Researcher: The target is a cupin domain protein from Planctomycetia: MSEHNFQIRQLSDELQPPESGKQNVVLTDDDNTKVVLFAFAAGDGLKEHVAPLPAIIQIIKGEAELTVGEETVAGKPGTWIQMAAKTPHSIKASTPLVMLLTLLK

The starting design is a 78-residue minibinder: RRKLSEASKSELEEIKEMFVEQMVEMHEANIVNLRKMSKAELAVWFKAVVSSNYGLDGSDVTDELIDELFDRAQKAIQ

Computed backbone of the complex, before any changes:
């Protein structure tokens, strides 16, 4: 794999929250990382689950109620969450939401 | 902690249904790829869910149960 490959993205422009439901786009899926951008309508999200890999969640636009382990977090733009594999977590959009998920292989 | 083998039949069925639903949801969200997942990987994942979401000790999970869950998850995405 070439070390000179790169991507440059303006995440706030990549995906708009739908009127209902959710959408995603895979930005990168290589040997080291998988990066998925999510957009959720208000009230949508991901039910509580555990991640198979260490993960980083970043809120790009909007607000959300998140749970991570036993913590409840009021997510807003700039919220950054790093978690080990098998950490239970959930996300529920309070407003139309754009969120970046990075999985570390 | 209670062992998974100590769960009632109805409790176990609920756990199985919720697990398969969770796996399908994550597959559709591009978080996991069920088409490439091995039974061994599914077993690790199931034990984590049993512990984290249900507070049960999944060390006594059987190969037969993993086979069932794997088959159900694969069929759900076909």
């Amino acid at each position: 794999m070439s070390e000179h490959n790169f991507q440059i993205r303006q995440l706030s422009d990549e995906l708009q929250p739908p009127e209902s439901g959710k959408q995603n786009v895979v930005l990168t899926d290589d040997d080291n990382t998988k990066v998925v951008l999510f957009a959720f309508a208000a009230g949508d999200g991901l039910k509580e689950h555990v991640a198979p890999l260490p993960a980083i969640i970043q809120i790009i636009k909007g607000e959300a109620e998140l749970t991570v382990g036993e913590e409840t977090v009021a997510g807003k733009p700039g919220t950054w969450i790093q978690m080990a594999a098998k950490t239970p977590h959930s996300i529920k959009a309070s407003t139309p939401l754009v969120m970046l998920l990075t999985l570390l292989k | 902690r209670r062992k998974l083998s100590e769960a009632s039949k109805s409790e176990l069925e609920e756990i199985k249904e919720m697990f398969v639903e969770q796996m399908v949801e994550m597959h559709e969200a591009n978080i996991v790829n069920l088409r490439k997942m091995s039974k061994a990987e599914l077993a690790v994942w199931f034990k984590a869910v049993v512990s984290s979401n249900y507070g049960l000790d999944g060390s006594d999970v059987t190969d037969e149960l993993i086979d069932e869950l794997f088959d159900r998850a694969q069929k759900a995405i076909q």

How does it sit?

Modeller: The structures and binding effects are all predictions, not measurements, and may be mistaken. On the binder's first helix, Q22 and M26 rest against target H49, E25 forms a salt bridge with target K22, and A29 meets target F38. In the following loop, N30 hydrogen-bonds to target N24 and makes a backbone hydrogen bond with target K34. Binder I31 lies against target F38, P52 and L101, and V32 also touches that proline. On the second helix, W45 covers target V50, A51 and P52, while A48 meets target K86.

Researcher: What does M26L do in the binder?

Modeller: The predicted effect is positive, and this becomes the working design. Leucine keeps methionine's contact with target H49, and binder W45 gains a hydrogen bond to the backbone of target V50. The less flexible side chain may steady the same packing.

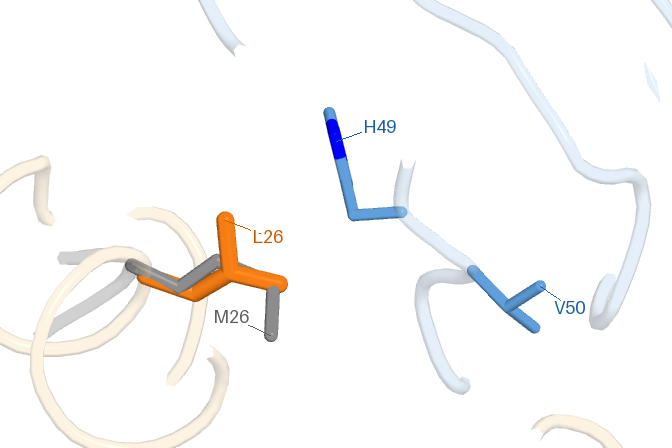
M26L with target H49 and V50, showing the old side chain in gray, the new one in orange and target residues in blue. Each close-up shows one of several predicted models, with close polar atoms joined by dashes; some don't hold up in repeat predictions, and the text doesn't count them.

Researcher: And V32F/S52Y on top of that?

Modeller: The modelled interaction gets weaker, so both are dropped. Binder position 32 gives up target P52 and only grazes target K34. The tyrosine settles against target V50, but binder W45 loses its hydrogen bond there. Either aromatic ring could be responsible.

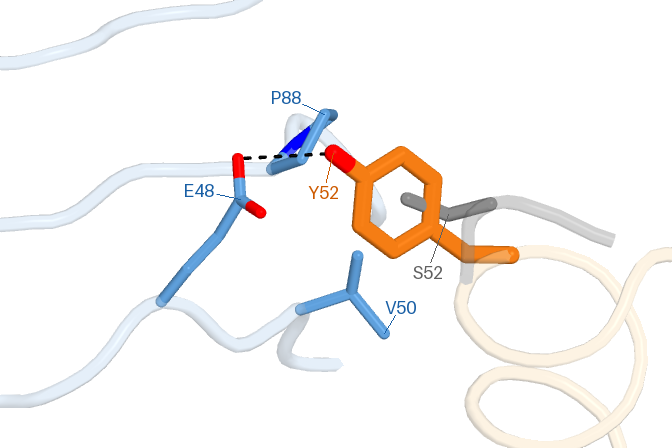
S52Y with target E48, V50 and P88.

Researcher: What about I31L?

Modeller: It is predicted to weaken binding greatly. Isoleucine sits against target F38 and L101, whereas the leucine design cannot be placed reliably. Both residues are hydrophobic and equal in size, which suggests that the position of the branch matters. I31 stays.

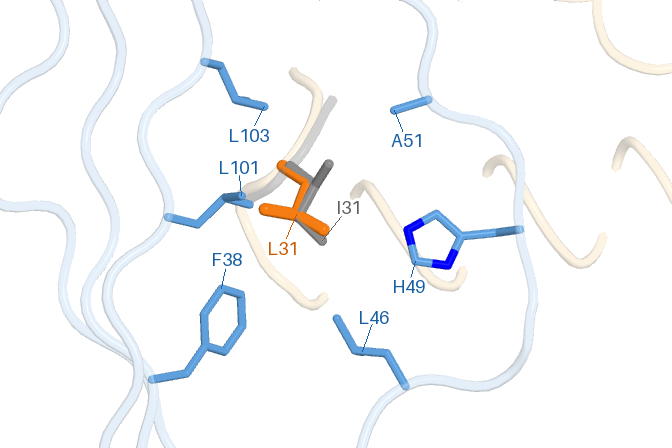
I31L among target F38, L46, H49, A51, L101 and L103.

Researcher: How does Q22V/L26F fare?

Modeller: The modelled interface deteriorates sharply, and neither is kept. Both original residues lean on target H49, and the new design has no dependable pose. Losing glutamine's reach or adding a bulky ring might spoil that fit, but their effects cannot be separated.

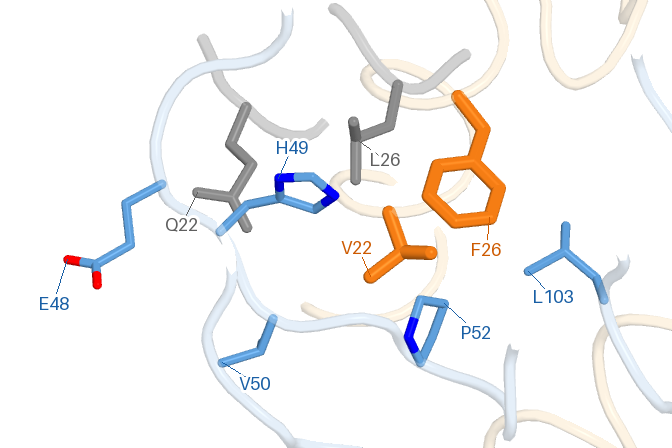
Q22V/L26F with target E48, H49, V50, P52 and L103.

Researcher: And I31K?

Modeller: The predicted effect is strongly negative, with no trustworthy placement, so isoleucine remains. Lysine would bring a charge to the nonpolar patch at target F38 and L101. Taken with leucine, this suggests the site needs both hydrophobicity and a particular shape.

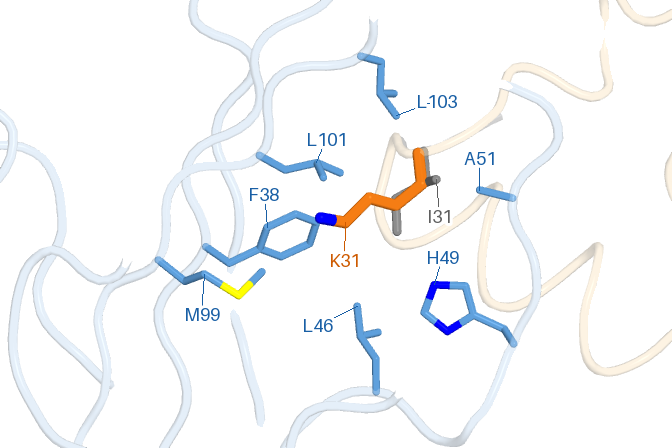
I31K laid onto the earlier design's pose, near target F38, L46, L101 and L103.

Researcher: What happens with E25M?

Modeller: The modelled interaction gets much stronger, and the working design becomes E25M/M26L. The salt bridge to target K22 gives way to packing against target L46, K47 and H49. Methionine's flexible, nonpolar chain probably gains more by covering this surface than glutamate does by pairing charges. Binder I31 also gains a backbone hydrogen bond with target K34, and binder V44 replaces V32 against target P52. Binder W45 gains contact with target A51 but loses its hydrogen bond.

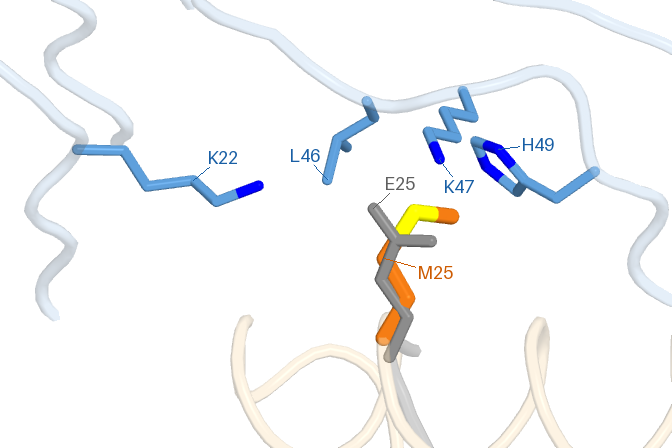
E25M with target K22, L46, K47 and H49.

Researcher: What about W45F/S52W?

Modeller: Together they are predicted to weaken binding considerably and are discarded. The smaller ring at 45 keeps target P52 but trades target A51 for V50. Serine's hydrogen bond to the backbone of target K86 disappears, while the new tryptophan hydrogen-bonds to target E48 and touches target P88. Binder V44 and A48 both leave target P52, so the second helix may sit less well.

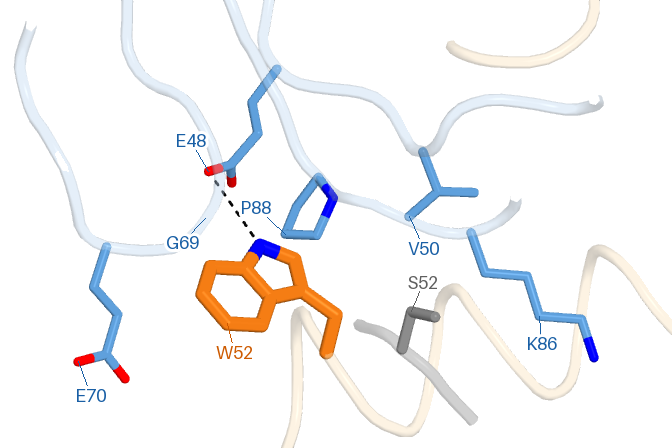
S52W with target E48, V50, K86 and P88.

Researcher: And N30L, in the loop?

Modeller: The modelled interface deteriorates markedly, so N30 stays. Leucine preserves the packing with target N24 and V26 and the backbone bond with target K34, but its side chain cannot hydrogen-bond to N24. That polar link may help position the binder, since its V44 and A48 also lose target P52.

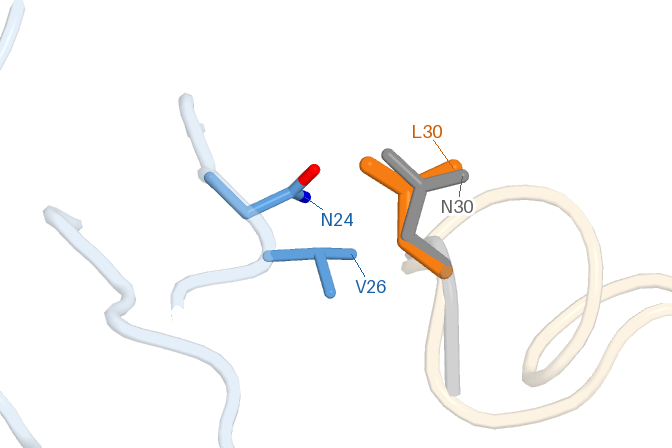
N30L beside target N24 and V26.

Researcher: What does M25W do?

Modeller: Its predicted effect is strongly negative, and methionine is retained. Tryptophan touches the same target residues, L46, K47 and H49, but binder Q22 loses a hydrogen bond to the backbone of target V50. A large, rigid ring may fit poorly where a slender chain can adapt.

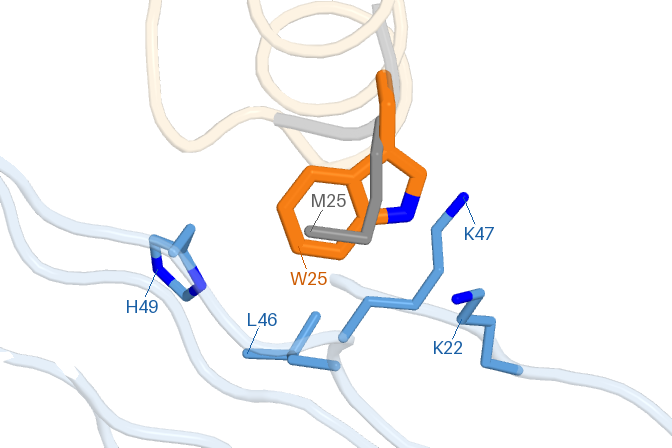
M25W with target K22, L46, K47 and H49.

Researcher: How about W45Y?

Modeller: The modelled interaction gets weaker, so W45 remains. Tyrosine still meets target A51 and P52, but binder A48 loses contact with that proline. Tryptophan's broader face probably supports this patch better.

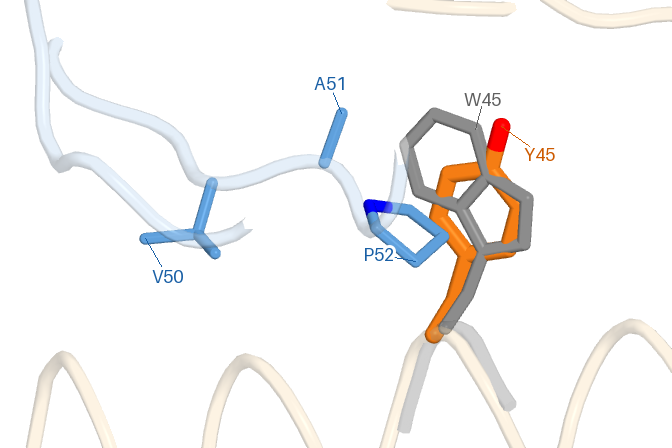
W45Y against target V50, A51 and P52.

Researcher: And V32T/V44L?

Modeller: That pair is predicted to weaken binding substantially and is set aside. Threonine reaches target P52, while position 44 loses it and finds no stable partner. Binder A48 also leaves the proline, and binder I31 loses its backbone bond with target K34. New contacts elsewhere apparently fail to compensate, though neither substitution can be blamed alone.

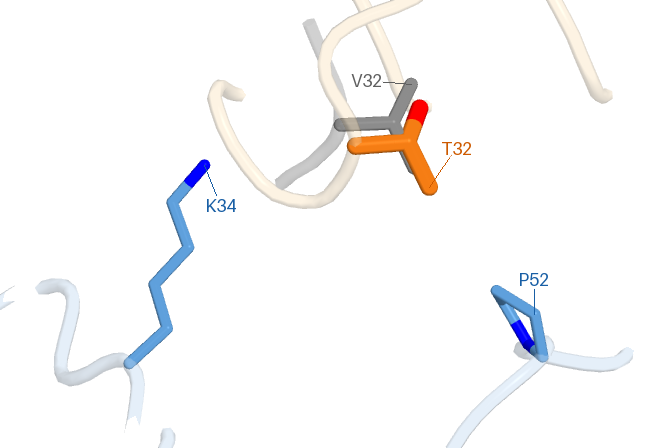
V32T with target K34 and P52.

Researcher: How does N30F fare?

Modeller: The modelled interaction gets far weaker, and asparagine is kept. Like leucine, phenylalanine lies against target N24 and V26 without the side-chain hydrogen bond. Binder A29 picks up a backbone bond with target N24, but binder I31 loses its own with target K34. Two hydrophobic replacements now point to the value of asparagine's small polar group.

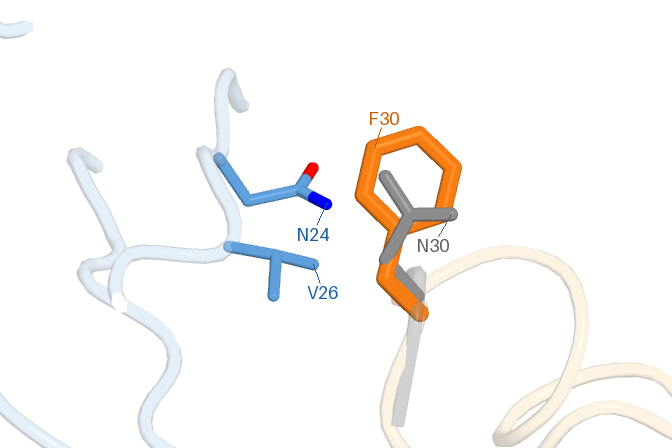
N30F beside target N24 and V26.

Researcher: What about Q22N/V44L?

Modeller: The predicted effect is negative, leaving the working design unchanged. Glutamine rests on target H49 and hydrogen-bonds to the backbone of target V50. The shorter asparagine bonds to the backbone of target E48 instead, while leucine only brushes target P52. Reach at 22 may matter, but this pair does not isolate it.

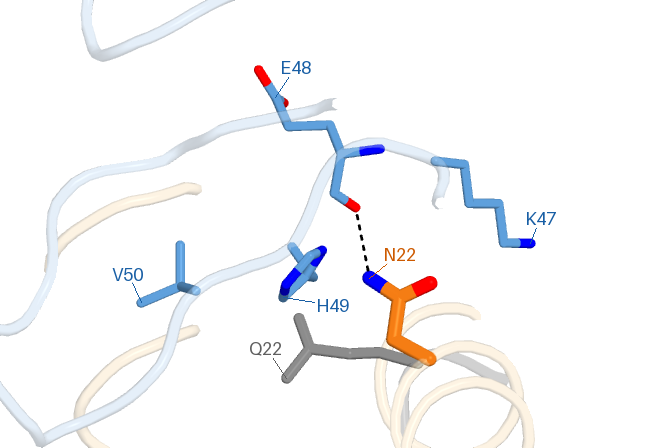
Q22N with target K47, E48, H49 and V50.

Researcher: And S52G/N53K, on the second helix?

Modeller: The modelled interface improves, and both join the working design. Glycine gives up serine's packing with target V50 and K86 and its hydrogen bond to the K86 backbone. Lysine forms a salt bridge with target E48, which asparagine scarcely reaches. The charge pair may outweigh the lost contacts, though glycine could also contribute.

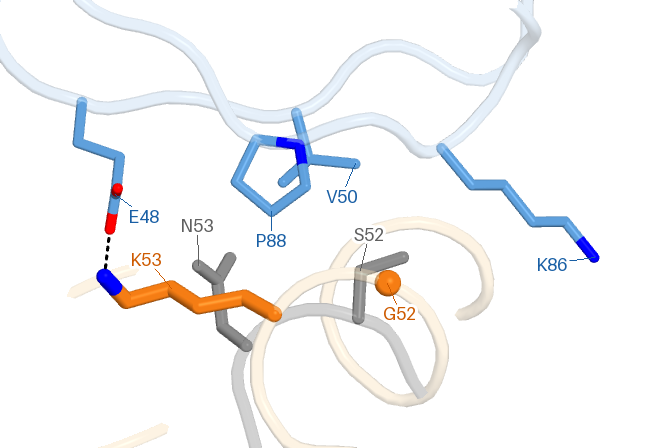
S52G/N53K with target E48, V50, K86 and P88.

Researcher: What happens with E28P/A29K?

Modeller: The predicted effect is strongly negative, so neither is carried forward. In the working design, E28 skims target N24 and A29 nestles against target F38; the new design finds no convincing position. Proline could disrupt the first helix, and lysine may be too long and polar for alanine's place.

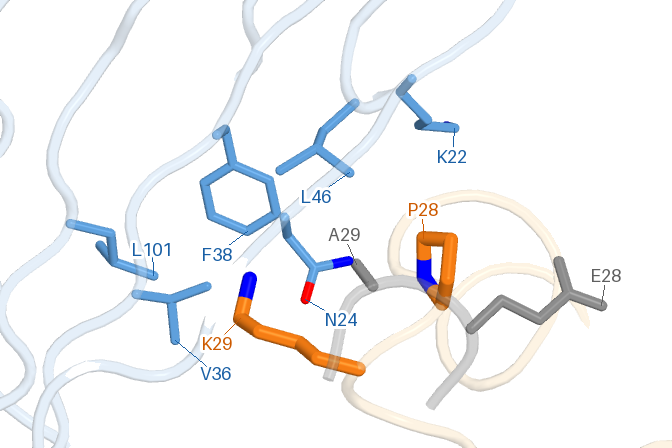
E28P/A29K laid onto the earlier design's pose, near target K22, N24, V36 and F38.

Researcher: And V44R?

Modeller: The predicted effect is essentially neutral, and valine stays. Arginine loses most of the contact with target P52, while binder W45 gains contact with target V50. These changes may offset each other, or valine's packing may contribute little.

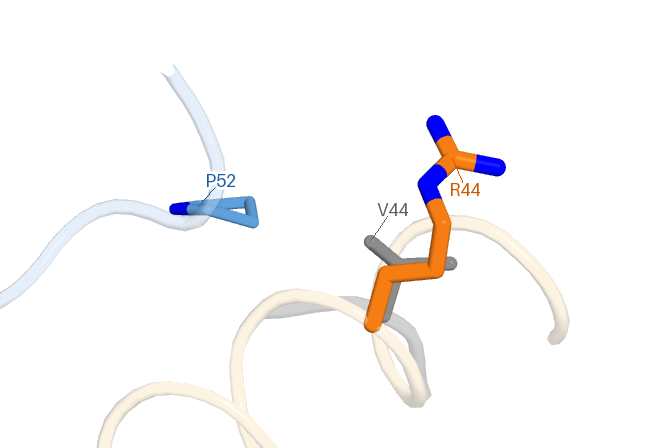
V44R beside target P52.

Researcher: Which design comes out best overall?

Modeller: E25M/M26L/S52G/N53K is predicted to bind far more strongly than the starting design, with a confidently modelled interface. Its sequence is: RRKLSEASKSELEEIKEMFVEQMVMLHEANIVNLRKMSKAELAVWFKAVVSGKYGLDGSDVTDELIDELFDRAQKAIQ

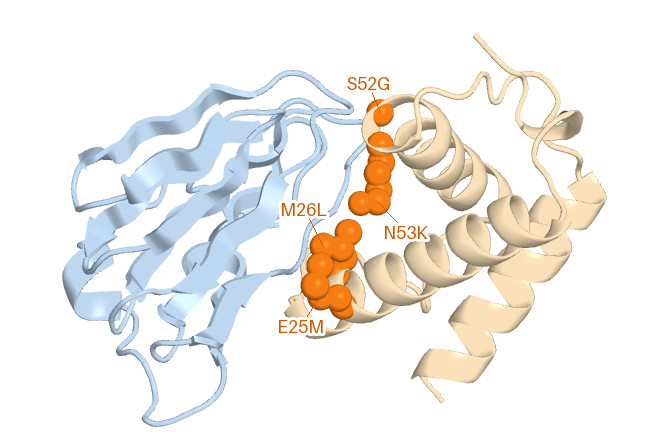
The whole final complex, with the target pale blue, the binder pale orange and side chains that differ from the start as orange spheres.

Researcher: What does this target want from a binder?

Modeller: The predictions favor slender nonpolar packing on the first helix: methionine at binder position 25 across target L46, K47 and H49, supported by leucine at 26. In the loop, they favor asparagine at 30 to hydrogen-bond with target N24, and isoleucine's shape at 31 against target F38 and L101. On the second helix, tryptophan at 45 best suits target A51 and P52. Paired substitutions give less certain support to glutamine at 22, a small residue at 29, and glycine at 52 beside a lysine at 53 that reaches target E48.

They argue against a bulky ring at 25, hydrophobic replacements at 30, altered branching or a positive charge at 31, and a smaller ring at 45. Proline at 28 and leucine at 44 also warrant caution, although each appears only alongside another substitution.